Minibinder design against a DUF3572 domain-containing protein

Target sequence: MPFSADRAEVLGLKALTWLAGNEELLPIFLGSSGASLSDLRDRVNDPEFLGAVLDFLLMDDSWVMAFCDHEGVPYPSLVEARATLPGGEQVHWT

Starting binder sequence: VSRRLRNTSDRDFRELLAALLDLWERKERSGRPFSAAERRENREIIRMMNDYIDEYARRRRRQ

Predicted starting complex, target first:
């Protein structure tokens, strides 16, 4: 694994926090994921939910670039963090 | 609020998140963009949440 679980959790929390401050993207995340505003509060400590936040960013290269540029991290870091969090290697679809 | 915590509490982070949710819920109900004051409050809450995450990460790496 290229990331420790702690680093992946931290990046996930940063992504959630960044989304919660983004007036344009937070509504898109909620609409596409089916999450509610209350899910942000109730599931912030849930690694699977943090993985879903990263999944959202990874859907669009421009979102990945905006977040990673803001955080000062390499773009591959998001993919690595996602793979480390629960659900990154698990899919019920193929 | 900048914190240097020996016993960082999930409660502090969750309280910040709850405050942020209140802003978003009001915006959602009103259908209006954040006011300048609300946008400033959002940024301050976000900054405090980031401070918590950075301290949390520091503690994990040092141990």
């Amino acid at each position: 694994m290229p990331f420790s679980a702690d680093r992946a959790e931290v990046l996930g929390l940063k992504a959630l926090t960044w989304l919660a401050g983004n007036e344009e993207l937070l509504p898109i995340f909620l609409g596409s994921s089916g999450a509610s505003l209350s899910d942000l509060r109730d599931r912030v400590n849930d690694p699977e939910f943090l993985g879903a936040v990263l999944d959202f960013l990874l859907m669009d290269d421009s979102w990945v670039m905006a977040f990673c540029d803001h955080e000062g991290v390499p773009y591959p870091s998001l993919v690595e963090a996602r793979a480390t969090l629960p659900g990154g290697e698990q899919v019920h679809w193929t | 609020v900048s914190r240097r915590l020996r016993n960082t509490s999930d409660r502090d982070f969750r309280e910040l998140l709850a405050a942020l949710l209140d802003l978003w819920e009001r915006k959602e109900r009103s259908g209006r963009p954040f006011s300048a004051a609300e946008r400033r409050e959002n940024r301050e809450i976000i900054r405090m949440m980031n401070d918590y995450i950075d301290e949390y990460a520091r503690r994990r790496r040092r141990q």

All structures and binding effects described here are inferred by computation, and none is measured.

1. What does Leu17→Phe do in the binder's first helix? Predicted binding stays about the same. Leucine packs against the target's Arg41 and Val44, and the larger ring keeps both while reaching target Leu16 and Leu40. The patch seems to have room for a bigger hydrophobic side chain without rewarding it. The starting design remains the best design so far.

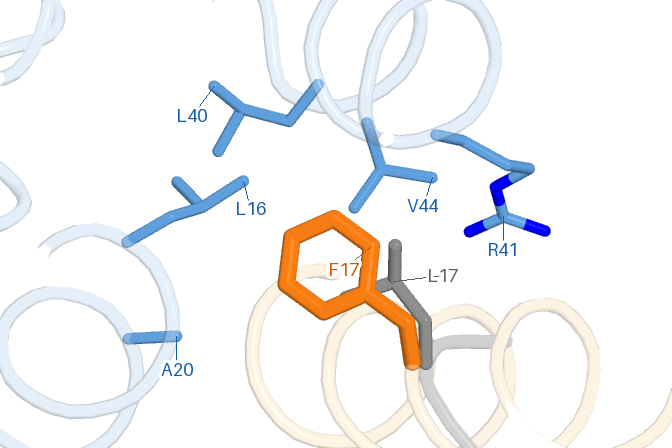
Leu17→Phe beside target Leu16, Ala20, Leu40, Arg41 and Val44, with the old side chain gray, the new one orange and target residues blue. The close-ups each come from a single predicted structure, whose polar contacts are dashed; the text goes by what most predictions agree on, which may be fewer bonds.

2. How does Tyr56→His fare in the second helix? It is predicted to diminish binding sharply. Tyrosine hydrogen-bonds to target Glu9 and lies against Glu9 and Val10, whereas histidine makes no lasting contact with the target. The shorter side chain probably cannot span the gap.

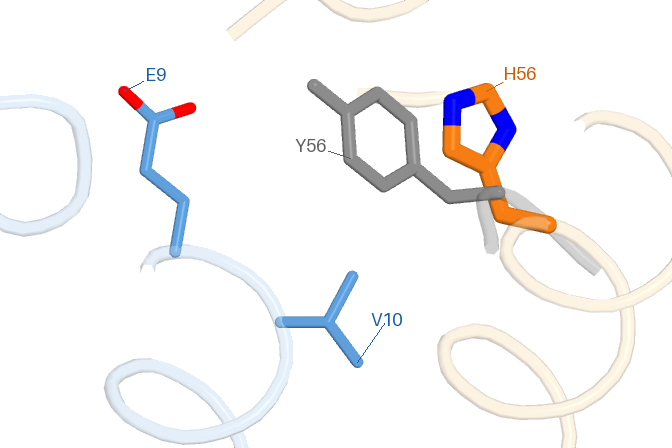
Tyr56→His with target Glu9 and Val10.

3. What happens with Leu17→Tyr? No real change in binding is predicted. Tyrosine keeps target Val44, trades Arg41 for Leu16 and Leu40, and hydrogen-bonds to the Leu40 backbone. Elsewhere, binder Asp22 and Glu25 form salt bridges with target Arg41, while binder Tyr56 loses target Glu9. These gains and losses may cancel, and the mutation is not kept.

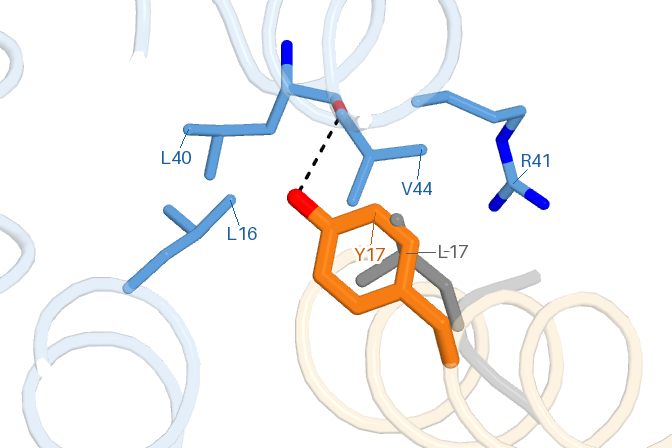
Tyr replacing Leu17, near target Leu16, Leu40, Arg41 and Val44.

4. What is the effect of Pro33→Glu + Arg39→Tyr? The pair is predicted to diminish binding greatly. Position 33, in the loop between the binder's helices, has no stable target contact in either form. In the second helix, Arg39's salt bridge with target Glu23 gives way to a hydrogen bond and packing from tyrosine. Losing the charge pair could be costly, but so could removing a proline that stiffens the loop.

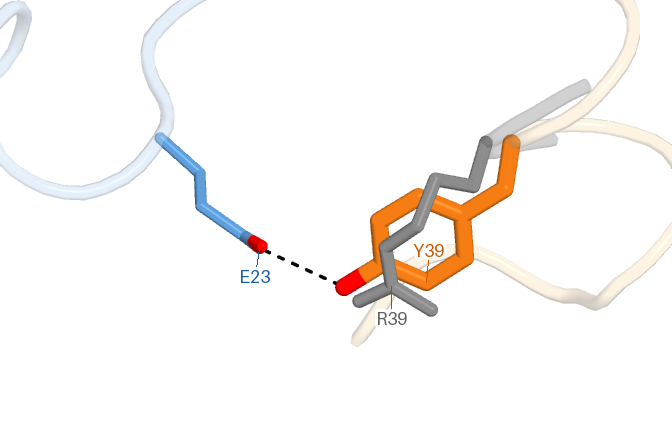
Arg39→Tyr next to target Glu23.

5. How does the loop mutation Phe34→Tyr turn out? It is predicted to boost binding. Both rings rest on target Glu23, and the added hydroxyl may suit that charged neighbor, although it forms no hydrogen bond to the target. In the first helix, binder Arg14, Leu17 and Ala18 gain contact with target Val44, Leu16 and Arg41, respectively, while binder Trp24 loses its bond to the target's Ala20 backbone. The contacts offer no clear cause. This variant becomes the best design so far.

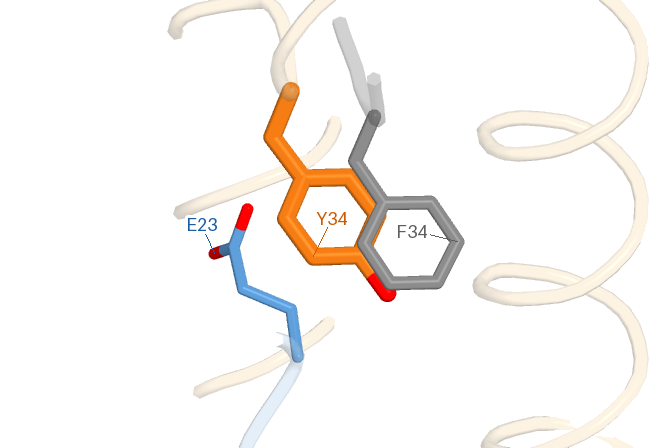
Phe34→Tyr alongside target Glu23.

6. Does Ala57→Gly matter in the second helix? The prediction leaves binding essentially unchanged. Alanine's methyl group sits against target Val10, which glycine only grazes. Binder Ile53 picks up Val10, perhaps making up the difference. Alanine stays.

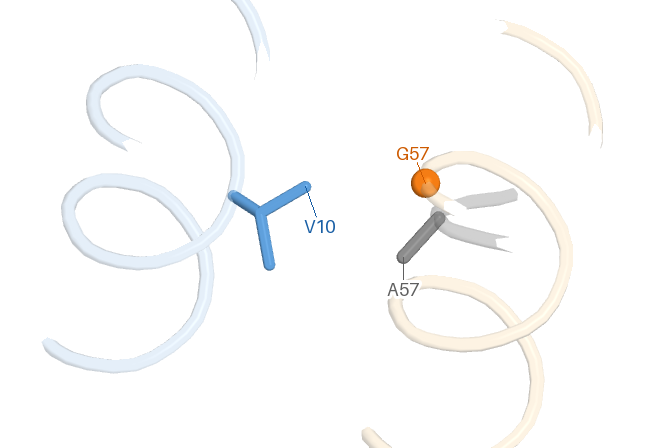
Ala57→Gly by target Val10.

7. What comes of Tyr56→Arg? Binding is predicted to hold steady. Tyrosine's hydrogen bond to target Glu9 and its packing on Glu9, Val10 and Leu13 are exchanged for a salt bridge with Glu9. Set beside the histidine result, this suggests that a long side chain able to reach the acid matters more than an aromatic ring. Tyrosine is retained.

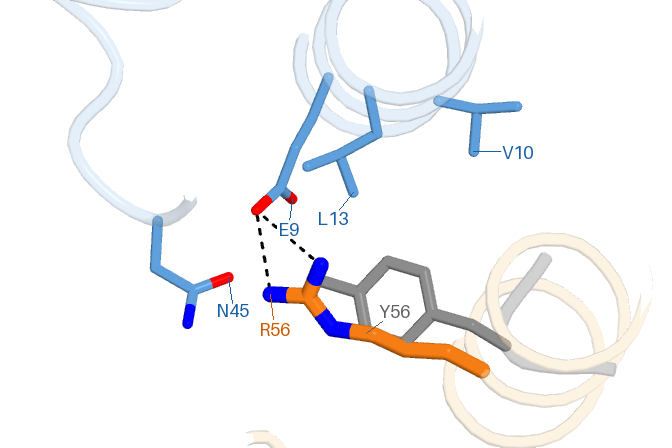
Tyr56→Arg among target Glu9, Val10, Leu13 and Asn45.

8. How does the binder respond to Trp24→Arg + Asp54→Asn? This variant is predicted to diminish binding. In the first helix, tryptophan covers target Glu23, Leu26, Pro27, Leu30 and Leu37. Arginine bonds to the Glu23 backbone and keeps the first three, but gives up Leu30 and Leu37. In the second helix, asparagine reduces Asp54's salt bridge with target Lys14 to a hydrogen bond. Poorer hydrophobic cover, the lost charge pair or both may be responsible.

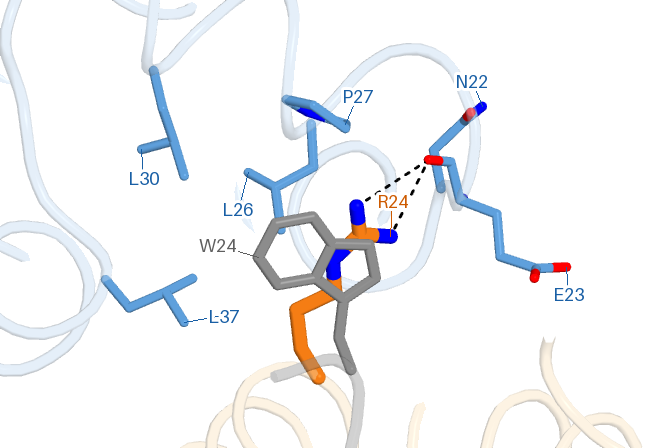
Trp24→Arg with target Asn22, Glu23, Leu26, Pro27, Leu30 and Leu37.

9. What follows from Phe13→Ala + Leu17→Glu? Together they are predicted to diminish binding severely. Ala13 loses phenylalanine's contact with target Val44. Leu17 packs against target Leu16, Arg41 and Val44, but glutamate merely brushes Leu16, Thr17, Ala20 and Leu40. Removing two nonpolar side chains from the first helix and putting a charge beside a greasy patch is a likely cause, though neither mutation is tested alone.

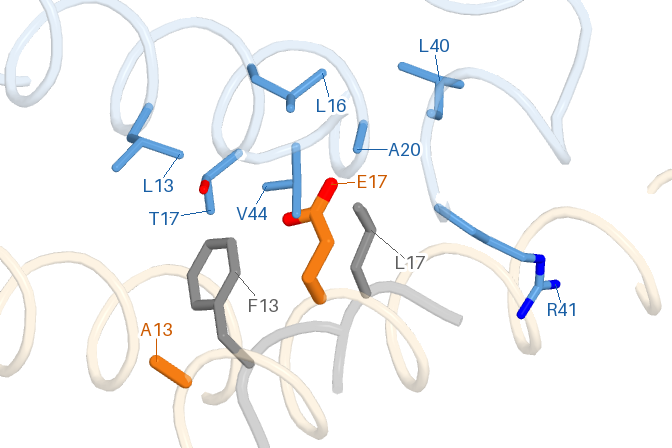
Phe13→Ala + Leu17→Glu facing target Leu13, Leu16, Thr17, Ala20, Leu40, Arg41 and Val44.

10. What does Asp12→Ser + Asn42→His bring? The combination is predicted to boost binding. Position 12, just ahead of the first helix, has no lasting target contact before or after. In the second helix, Asn42 hardly reaches target Gly21, whereas histidine packs against it and hydrogen-bonds to its backbone, which glycine leaves accessible. Binder Lys27 also gains a salt bridge with target Glu23, and binder Asn50 a hydrogen bond to target Lys14. Histidine is the more visible contributor, but serine may share the credit. Both mutations join Tyr34 in the best design so far.

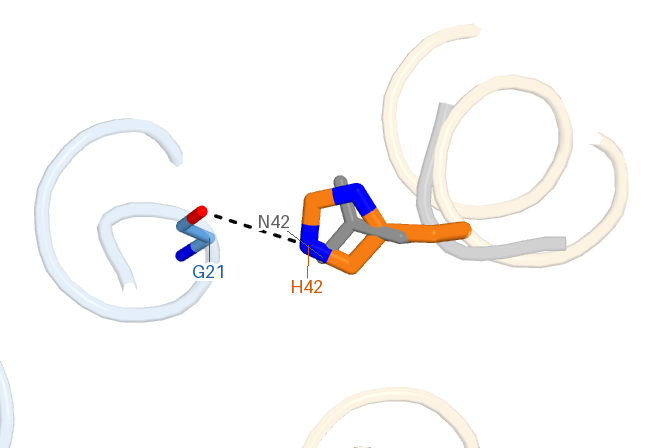
Asn42→His at target Gly21.

11. Does Glu25→Asp + Ala57→Ser alter the picture? Predicted binding is much as before. Aspartate still touches target Leu37 from the first helix, and serine still touches target Val10. These modest substitutions preserve the contacts, and neither is carried forward.

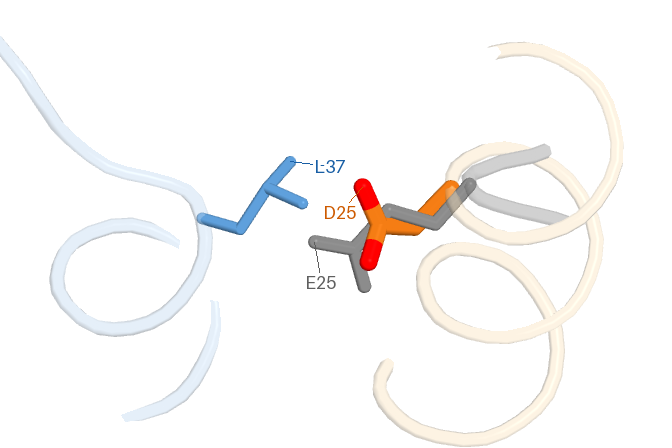
Glu25→Asp beside target Leu37.

12. What about Arg11→Leu, in the stretch before the first helix? It makes no appreciable difference to predicted binding. Neither side chain settles against the target, so leucine has no target surface to cover. Binder Arg14 loses its hydrogen bond to the target's Asp42 backbone, apparently at little cost. Arg11 stays.

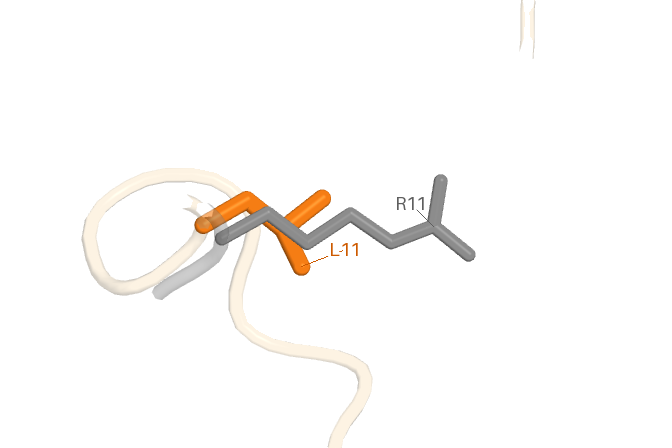
Arg11→Leu, with no target residue near enough to be drawn.

13. How does Arg14→Tyr + Leu21→Lys play out in the first helix? It is predicted to diminish binding steeply. Arg14 bonds to the backbone of target Asp42 and packs on Asp42 and Val44, while tyrosine touches only target Arg41. Leu21 nestles against target Leu37 and Leu40, and lysine keeps Leu37 but swaps Leu40 for Ser38. A charge probably suits these leucines poorly, yet the loss of arginine could matter as much.

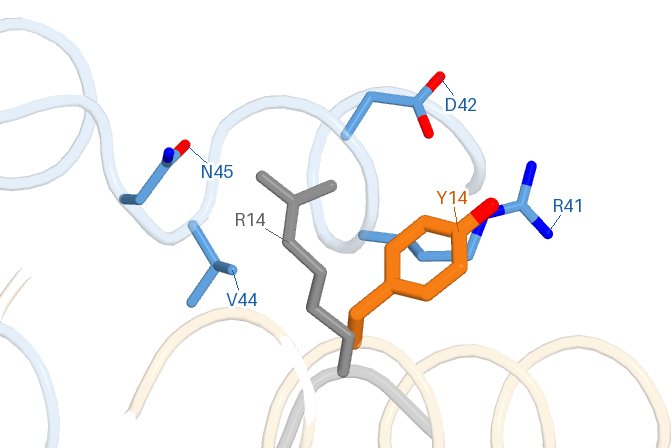
Arg14→Tyr near target Arg41, Asp42, Val44 and Asn45.

14. What does Glu25→Gln + Asp54→Glu do? The variant is predicted to bind about as well as the best design so far. Glutamine maintains the contact with target Leu37, suggesting that position 25 needs no charge. Glutamate preserves the salt bridge with target Lys14, although binder Asn50 loses its bond to that lysine. Neither mutation is adopted.

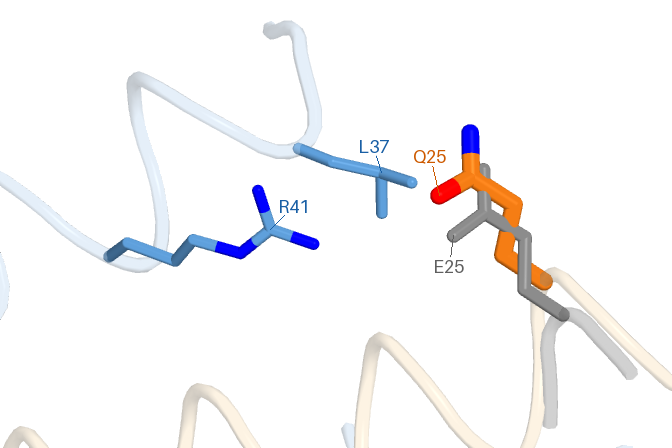
Glu25→Gln with target Leu37 and Arg41.

15. What is the result of Leu20→Met + Met49→Phe? These mutations are predicted to diminish binding greatly. Beforehand, Leu20 in the first helix lies against target Ala20, and Met49 in the second against target Thr17. The variant cannot be placed on the target with confidence, so its contacts are unknown. The new shapes might disturb a close fit, but that is conjecture.

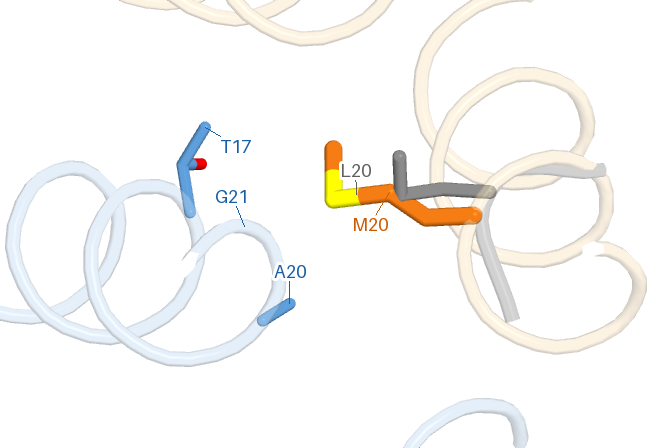
Leu20→Met near target Thr17, Ala20 and Gly21.

16. How does Arg14→Tyr + Tyr34→Gly compare? Here the pair is predicted to diminish binding markedly. Tyr14 packs on target Arg41 and Val44 but lacks arginine's contacts with target Asp42. Gly34 leaves target Glu23 without its ring partner and may loosen the loop. Both variants containing Tyr14 fare badly, which casts suspicion on it, but each carries another plausible cause.

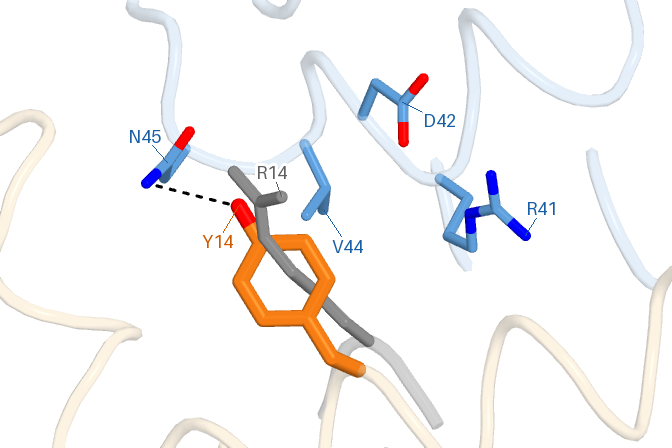
Arg14→Tyr alongside target Arg41, Asp42, Val44 and Asn45.

17. What happens with Glu25→Phe + Met49→Asn? The change is predicted to diminish binding by a wide margin. Phe25 still meets target Leu37 and Asn49 still meets target Thr17, so the direct contacts explain little. Elsewhere, the hydrogen bonds from binder Arg14 and Asn50 to the target disappear. Asparagine is shorter, more polar and less favorable to a helix than methionine, but the bulky Phe25 cannot be ruled out as the cause.

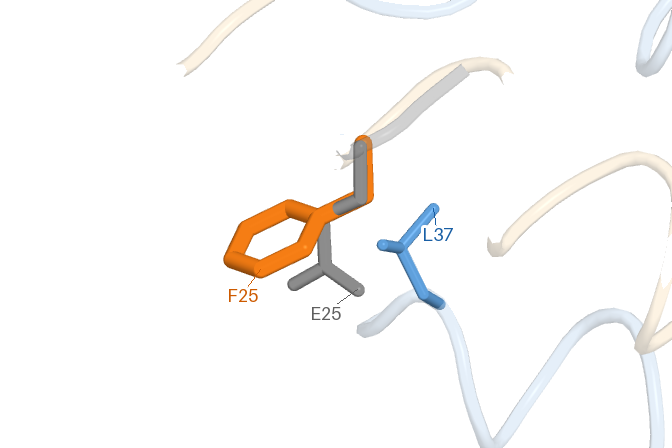
Glu25→Phe against target Leu37.

18. What does Leu20→Tyr do? It is predicted to diminish binding strongly. Tyrosine keeps leucine's packing on target Ala20 and adds a hydrogen bond to its backbone. However, binder His42 loses both its packing and its hydrogen bond at neighboring target Gly21, and binder Arg14 loses its bond to target Asp42. The large ring may crowd this spot, displacing more than it adds.

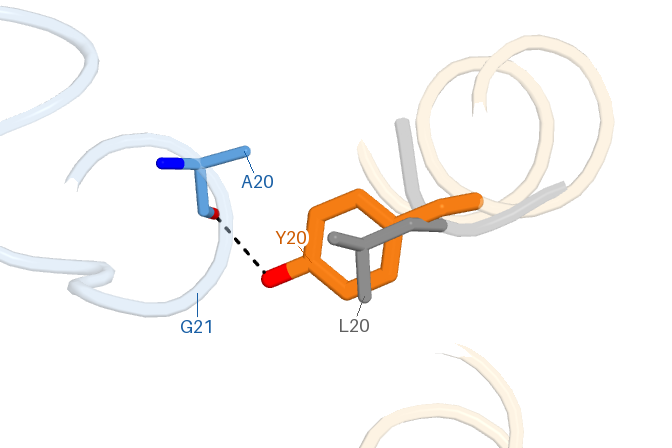
Leu20→Tyr at target Ala20 and Gly21.

The best design overall is variant 10, which carries Asp12→Ser + Phe34→Tyr + Asn42→His. It is predicted to bind better than the starting design, and its interface is modelled with confidence.

Final binder sequence: VSRRLRNTSDRSFRELLAALLDLWERKERSGRPYSAAERREHREIIRMMNDYIDEYARRRRRQ

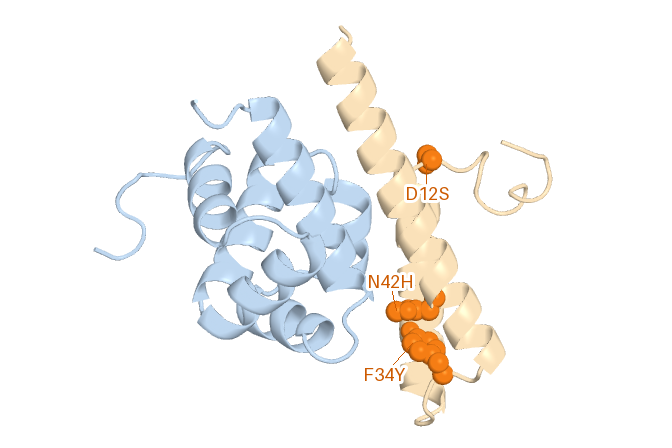
The whole final complex, with the target pale blue, the binder pale orange and the side chains that differ from the start as orange spheres.

On the binder's first helix, the predictions favor a nonpolar face: Phe13 and Leu17 on target Val44, Leu20 on target Ala20, Leu21 on target Leu37 and Leu40, and Trp24 across target Leu26, Pro27, Leu30 and Leu37. Position 17 also accepts phenylalanine or tyrosine. On the second helix, Met49 meets target Thr17, and Ile53 meets target Leu13 and Lys14.

Around these, the favored designs match the target's polar groups. Target Glu23 has binder Lys27, Arg39 and Tyr34 as partners, target Lys14 an acid at position 54, and target Glu9 a long tyrosine or arginine at 56. Binder His42 and Arg14 reach the backbone at target Gly21 and Asp42, respectively, and binder Arg60 pairs with target Asp6. Positions 11, 25 and 57 tolerate some substitution.

The predictions argue most directly against tyrosine at 20 and histidine at 56. Less certainly, because the mutations come in pairs, they discourage charges at 17, 21 and 24, replacing Arg14, Arg39 or Met49, and stripping the rings from 13 and 34. An added hydrogen bond or a larger contact patch does not by itself improve predicted binding.